Designing a minibinder against a PTS EIIA type-2 domain

Our target is a PTS EIIA type-2 domain-containing protein from Lactobacillaceae, or possibly one domain of it.

Target sequence: MLNRNYIFTDISVSKSEKNLALDKIAELLAGPMNLSKDELLDGLLKREKEGTTGFTDGLAIPHATLQSLADPKVGVVTFDTPIEWDSLDGKGVRTAFVLLTPDNSKNNIHLKMLSQLSRNLMKEDFVKQIQDNLSNGDNLFKIVSSVVNNE

Starting binder sequence: SMTFAERKKKQAERLWDLLNVARDMAKGFPINPEAGKGVVKDLQDMFESLRPYASDETKAAFAEVIRMLQ

Predicted structure:
């Protein structure tokens, strides 16, 4: 589920390092999502240690399974400068799509959400819409809401 | 300007990243057969035209994710 309150734009991080960016992401999203910052950060860091979540074209998809989460949640955080994320194309990350899944997602609704988002992340025009709206949270909300199921 | 083959290779890199996310989000869950079939179809549709441009690692990841969803 995506909510406008889960979108933050032009975020500054003290160093262009992914672990500091993940800390900032957890700081921003924990309150609006009614999550513990420590649980959210620990989940994101645990996943990142298994291998980079850096994506092509300035995107990253940090993700975690969280025990306290009732329903799948999506957050969007853009950064005011590229963040080093060890992405395969060597580009710094300007946009993080944060995907959060409860421990016991019923009927695999998190996989259906991922499938819908994935079809669009393969489209050059969708990626360009994200890149063109890094400072516009209202537009980012409209763009991403059009492709994720809010059920 | 980017050539056709370069675009396809870039799309194959995106698929690699998406397969890693799919593997992670499928891990540790009992898979509902109807949800699994739908996701398998979506992944197969995305992979169909990209296989010639995908690395061996991407092909292996695709096979692994399909097995997890079945």
């Amino acid at each position: 589920m995506l909510n406008r309150n889960y979108i933050f734009t032009d975020i500054s991080v003290s160093k262009s390092e992914k672990n500091l960016a993940l800390d900032k992401i957890a700081e921003l999203l924990a309150g609006p999502m009614n999550l513990s910052k420590d649980e959210l950060l620990d989940g994101l860091l645990k996943r990142e240690k298994e291998g980079t979540t850096g994506f092509t074209d300035g995107l990253a998809i940090p993700h975690a399974t969280l025990q306290s989460l009732a329903d799948p949640k999506v957050g969007v955080v853009t950064f005011d400068t590229p963040i080093e994320w060890d992405s395969l194309d060597g580009k710094g990350v300007r946009t993080a799509f944060v995907l959060l899944t409860p421990d016991n997602s019923k009927n695999n609704i998190h996989l259906k959400m991922l499938s819908q988002l994935s079809r669009n992340l393969m489209k050059e025009d969708f990626v360009k819409q994200i890149q063109d709206n890094l400072s516009n949270g209202d537009n980012l909300f409209k763009i991403v809401s059009s492709v994720v199921n809010n059920e | 300007s980017m050539t056709f083959a370069e675009r396809k290779k870039k799309q194959a890199e995106r698929l690699w990243d998406l397969l890693n996310v799919a593997r992670d989000m499928a891990k540790g869950f009992p898979i509902n057969p109807e949800a699994g079939k739908g996701v398998v179809k979506d992944l197969q549709d995305m992979f169909e035209s990209l296989r010639p441009y995908a690395s061996d690692e991407t092909k292996a990841a695709f096979a692994e994710v399909i097995r997890m969803l079945q």

The site on the target includes a helical stretch from H110 to M122, the loop preceding it, another loop carrying F55 and D57, and a polar patch around R47 and H63. Our 70-residue minibinder meets it with two helices and their connecting loop. Every structure and every effect on binding here comes from computation, not experiment.

1. We begin with D to F at position 17 and P to I at position 30. According to the prediction, this mutant binds far better than the starting design. On the binder's first helix, D17 packs only against target F55, whereas F17 also covers T53, G54 and I61, a surface that plausibly prefers a ring to a charge. In the binder's loop, I30 adds contact with target K106. We cannot divide the credit, and both substitutions go forward in the current lead.

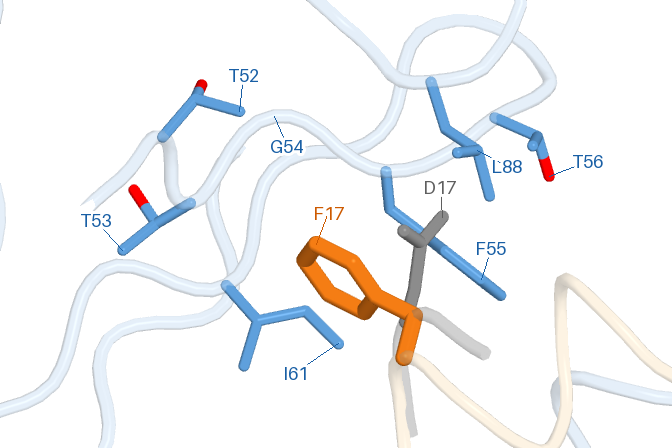
D to F at position 17, with the old side chain gray, the new one orange, and target residues including F55 and I61 blue. In every panel, a dashed line is a polar contact in that particular model; a bond that most other predictions lack is treated as absent in the text.

2. Next come Q to V at position 11 and V to M at position 39. This mutant is a far worse predicted binder than the current lead. Binder Q11 hydrogen-bonds to the backbone of target M122, which a valine side chain cannot do, and methionine may crowd target L111 and S115. With no reliable model of this complex, those explanations are tentative.

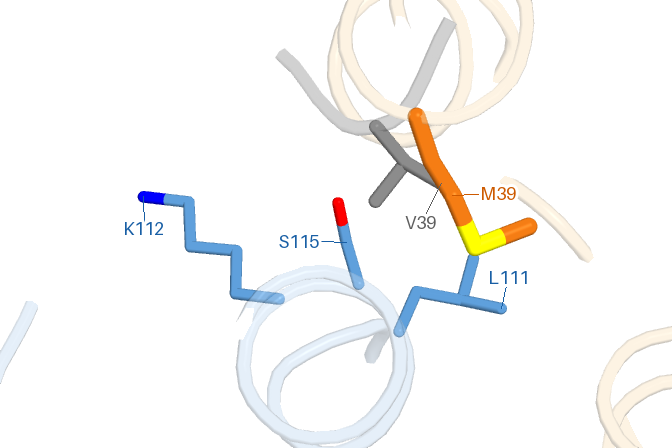
V to M at position 39, beside target L111, K112 and S115.

3. Now take V to Q at position 21 and I to N at position 30. Per the model, recognition of the target is probably about unchanged. Binder Q21 gains a hydrogen bond to target R47, while N30 loses contact with target K106 and the bond to N108. Gain and loss may cancel, and we keep the current lead.

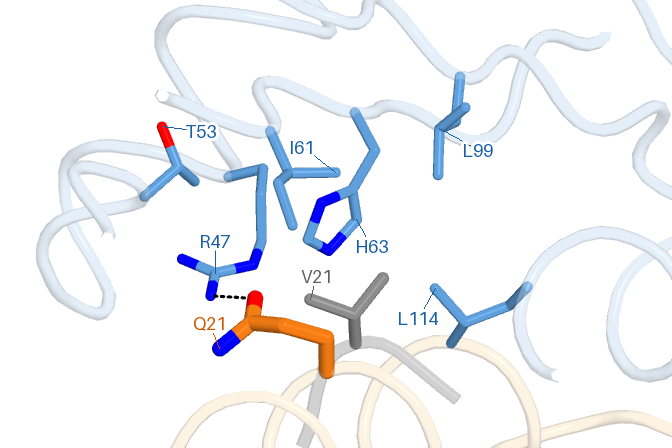
V to Q at position 21, near target R47, H63 and L114.

4. Here we have Q to Y at position 11 and N to H at position 32. The pair seems to diminish predicted affinity sharply. In the current lead, Q11 bonds to target M122 and the N32 backbone to target N108. The mutant cannot be placed with confidence, so we cannot say what gives way.

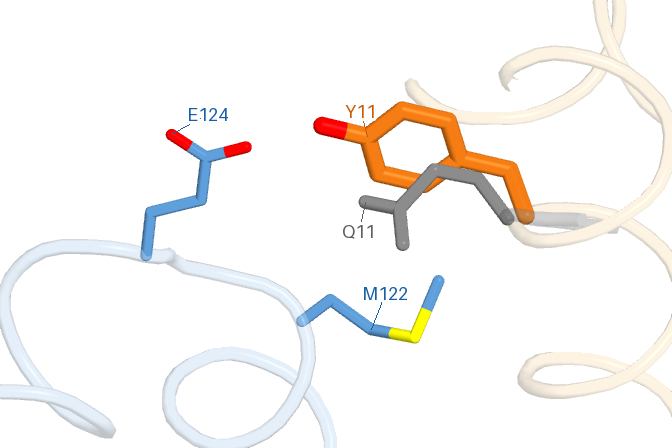
Q to Y at position 11, near target M122 and E124.

5. Following M to G at position 25, the modelled complex is less stable. Binder M25 reaches from the first helix in among target H63, L99, T101, H110 and L114. Glycine only grazes that pocket, presumably leaving nonpolar surface uncovered, and it may also loosen the helix.

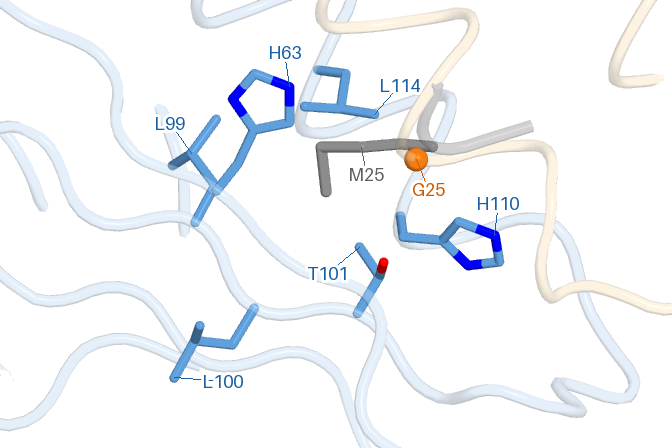
M to G at position 25, among target H63, L99, H110 and L114.

6. Consider R to L at position 14 with V to H at position 21. The prediction has this mutant binding far worse than the current lead. Binder R14 forms a salt bridge with target D57 and hydrogen bonds to T56 and the L121 backbone. Leucine's side chain can make none of these, but no dependable pose emerges, and the histidine may contribute too.

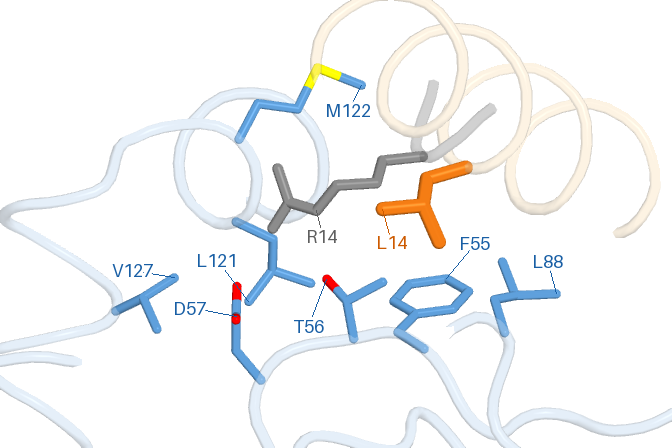
R to L at position 14, near target T56, D57 and L121.

7. We turn to F to Q at position 29. This mutant is a far better binder in the calculation. The phenylalanine rests against target S105, N107 and H110. Glutamine stays against H110 and hydrogen-bonds to the target backbone at P102, D103 and S105. This loop apparently prefers an amide partner to a nonpolar ring, and Q29 joins the current lead.

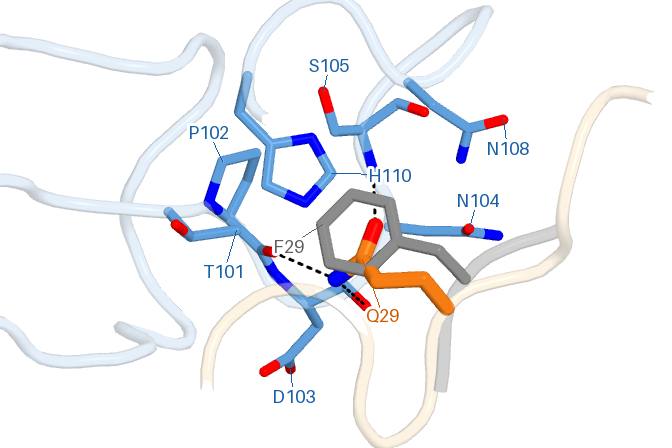
F to Q at position 29, beside target P102, D103, S105 and H110.

8. What about L to V at position 15? Per the model, it probably impairs recognition. Valine actually makes more contact with target M122 than leucine does, so local packing does not explain the result. Farther away, binder I30 and N32 lose hydrogen bonds to the target. Valine's lower preference for helices might be involved.

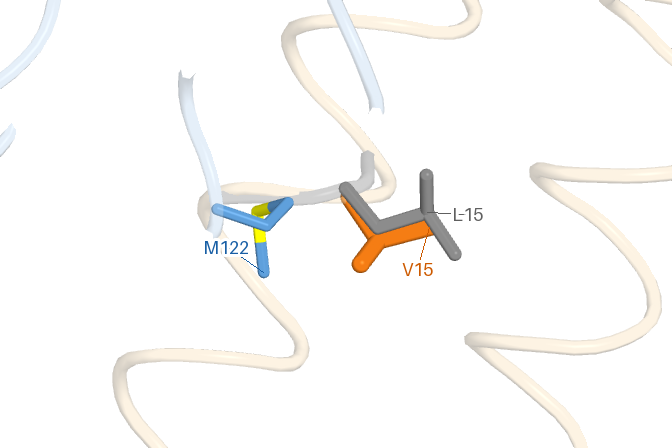
L to V at position 15, beside target M122.

9. Now R to L at position 14 comes with V to E at position 21. Computed affinity seems to fall steeply. Binder L14 still touches target F55 and M122 but loses the arginine's polar bonds. Although E21 gains a salt bridge to target R47 and a hydrogen bond to H63, the binder shifts, and its F17 leaves target G54 and I61. Either substitution could be responsible.

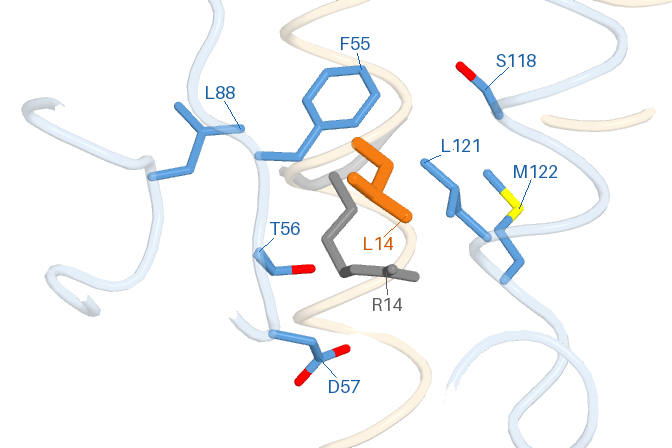
R to L at position 14, near target F55, D57 and M122.

10. Following F to I at position 17 and Q to A at position 29, the predicted complex is far less stable. Binder I17 retains only target F55 from the ring's broad footprint, and A29 cannot reproduce the glutamine's bonds to the target backbone. Both losses plausibly matter.

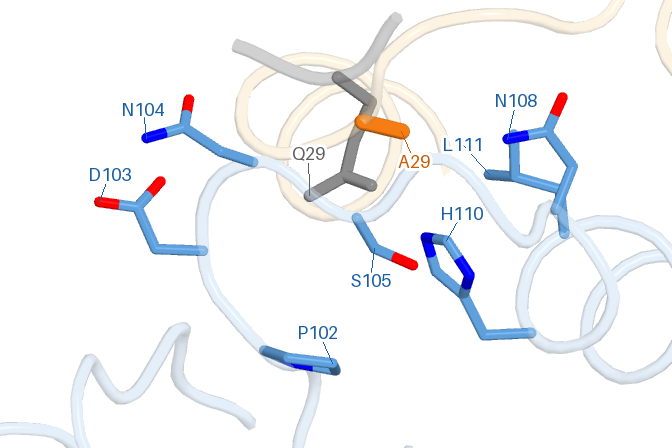
Q to A at position 29, near target P102, D103 and S105.

11. Next are D to Y at position 24 and M to Y at position 46. According to the prediction, binding is far worse than with the current lead. Binder Y24 gives up a salt bridge to target R47 and a hydrogen bond to H63. On the second helix, Y46 trades target S118 and R119 for M122. One or both rings may be too bulky.

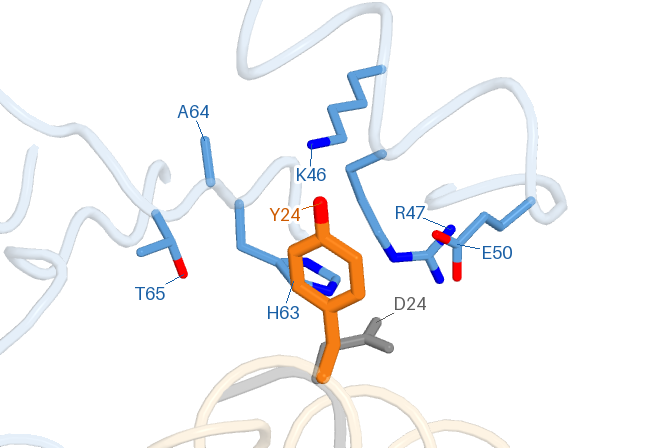
D to Y at position 24, near target R47, E50 and H63.

12. In the binder's loop, take Q to N at position 29 and I to S at position 30. This mutant is a far worse predicted binder. Asparagine keeps the amide but is one carbon shorter, and the bonds to the target backbone disappear. S30 preserves its own backbone bond to target N108, so lost reach at position 29 is the likelier cause.

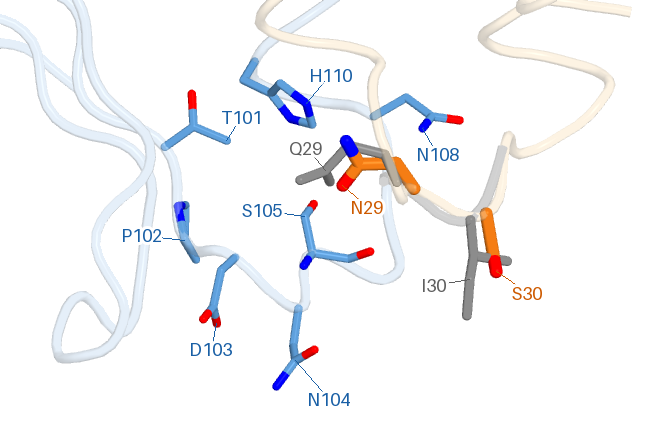
Q to N at position 29 and I to S at position 30, near target P102, S105 and N108.

13. We move to D to E at position 42. Per the model, this probably leaves recognition intact. The longer acid loses a hydrogen bond to target S115 but still lies against it and keeps the salt bridge to R119. That hydrogen bond appears dispensable, and the current lead stays.

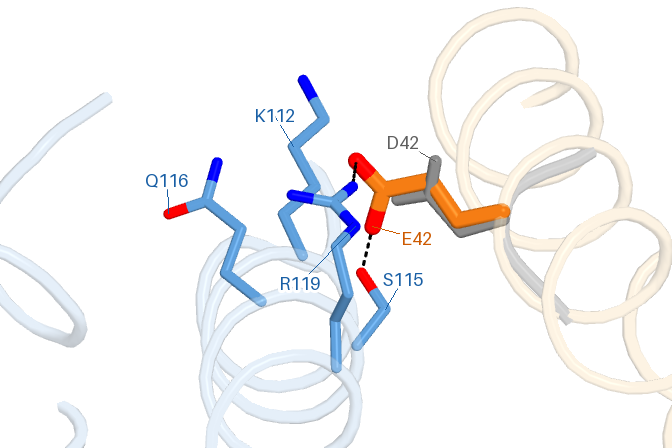
D to E at position 42, beside target S115 and R119.

14. Now we pair R to V at position 14 with I to V at position 30. Together they seem to diminish computed affinity greatly. Binder V30 keeps its backbone bond to target N108, while V14 loses the bonds to target T56, D57 and L121. Binder K10 picks up a salt bridge with D57, apparently without making up the difference.

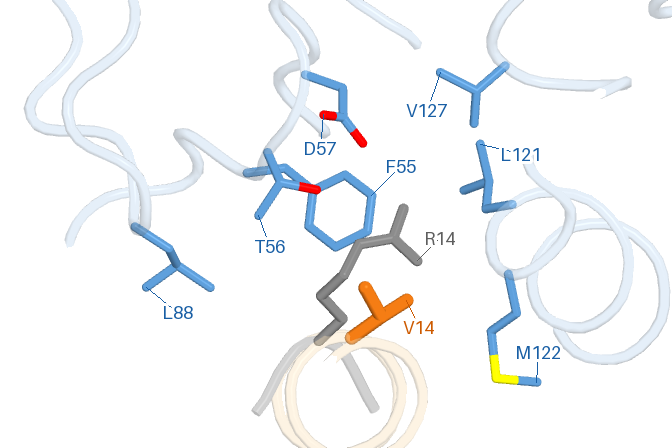
R to V at position 14, near target T56, D57 and L121.

15. Following G to T at position 36 and L to F at position 43, the modelled complex is more stable. Neither original residue on the second helix touches the target consistently. Now T36 meets target N108, and F43 lies against target S115 and S118. The larger side chains probably fill unused space, and both enter the current lead.

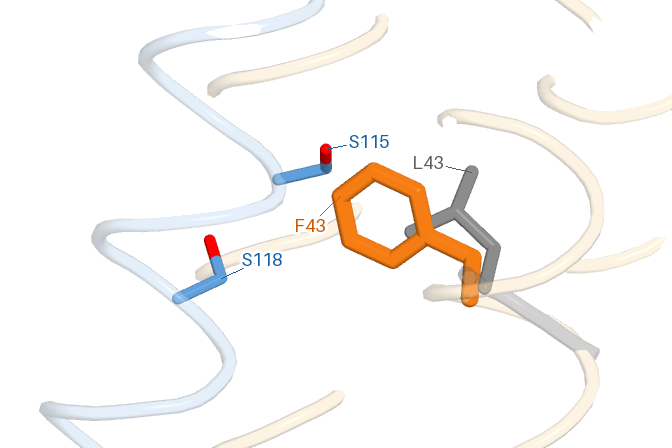
L to F at position 43, beside target S115 and S118.

16. Take V to Y at position 21 with Q to T at position 29. The prediction puts binding far below that of the current lead. Binder Y21 adds contact with target I61, while T29 bonds to target H110 instead of the backbone at P102 and S105. Binder M25 also loses its backbone bond to H110. Threonine is probably too short, though the tyrosine may share the blame.

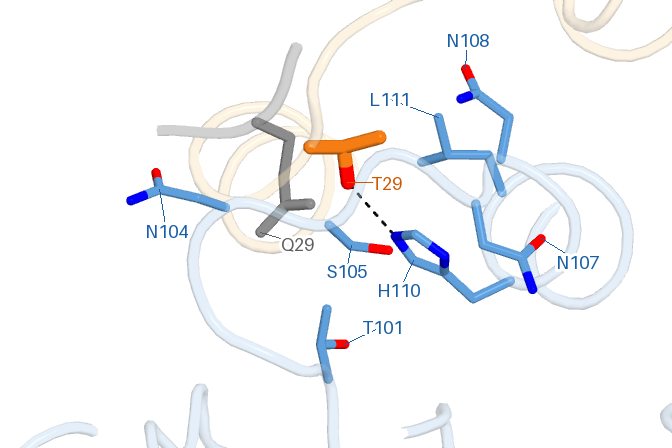
Q to T at position 29, near target S105, H110 and L111.

17. Here are D to T at position 24 and D to T at position 42. This mutant is predicted to be about as good a binder as the current lead, which we retain. The salt bridges to target R47 and R119 vanish, yet the threonines still touch target H63, S115 and R119. The charges look inessential, although a new bond from binder N32 to target N107 may compensate.

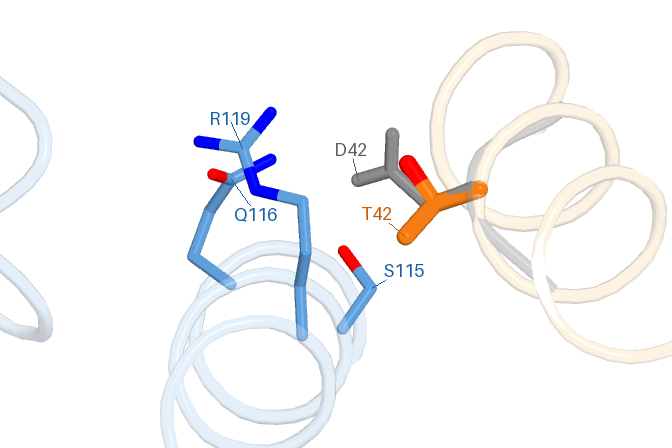
D to T at position 42, beside target S115, Q116 and R119.

18. Next come I to S at position 30 and A to D at position 35. Per the model, recognition probably stays about the same. Binder S30 loses contact with target K106 but keeps its backbone bond to N108, against which binder D35 now settles. That bond needs no particular side chain, which may explain the tolerance. Neither substitution goes forward.

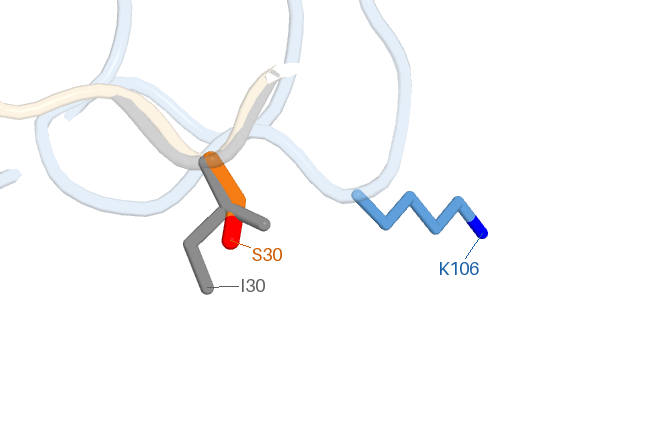
I to S at position 30, beside target K106.

19. Consider W to I at position 16 and F to L at position 43. The pair seems to diminish predicted affinity. Binder W16 only brushes target L88, whereas F43 rests on target S115 and S118, and neither replacement holds a steady contact. Losing the F43 ring is the simpler explanation, but W16 could also support the binder's fold.

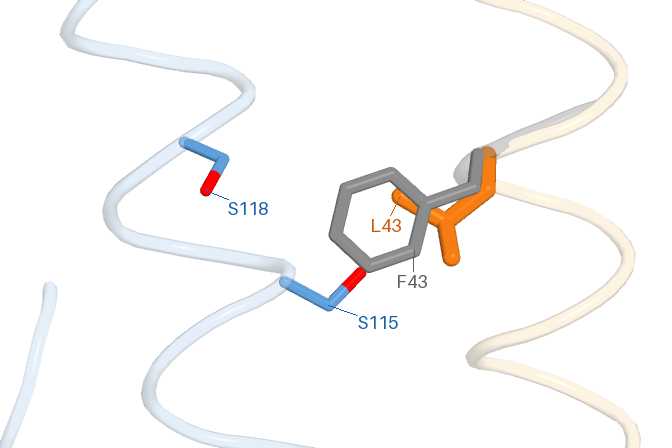
F to L at position 43, near target S115 and S118.

The best design overall is mutant 15, which carries F17, Q29, I30, T36 and F43 and is predicted to bind far better than the start.

Its sequence: SMTFAERKKKQAERLWFLLNVARDMAKGQIINPEATKGVVKDFQDMFESLRPYASDETKAAFAEVIRMLQ

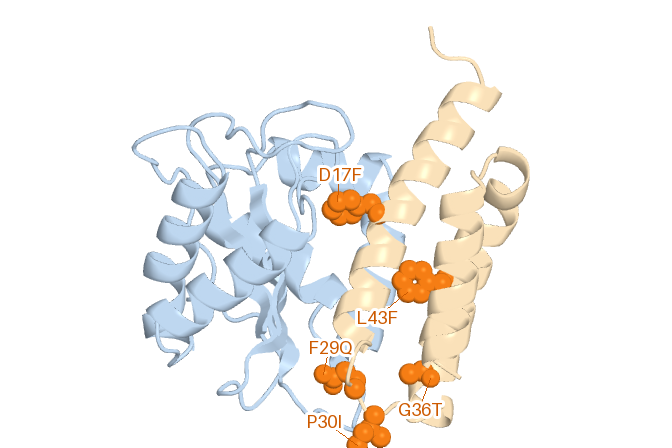
The final complex, with the target pale blue, the binder pale orange, and side chains that differ from the start as orange spheres.

So what does this target want? The clearest predicted preference is glutamine at binder position 29, long and polar enough to bond to the target's loop backbone. On the first helix, the predictions favor methionine at 25 to fill the pocket by target H110 and L114, and leucine over valine at 15. With less certainty, because the substitutions come in pairs, they favor arginine at 14 facing target D57, an aromatic ring at 17 against target F55, and glutamine at 11 beside target M122. On the second helix, they favor threonine at 36 together with phenylalanine at 43 to extend the packing.

Binder position 30 looks tolerant, as do 24 and 42 when given threonines. The predictions argue against shortening the side chain at 29, emptying the pocket at 25, putting a nonpolar residue at 14, or placing tyrosines at both 24 and 46.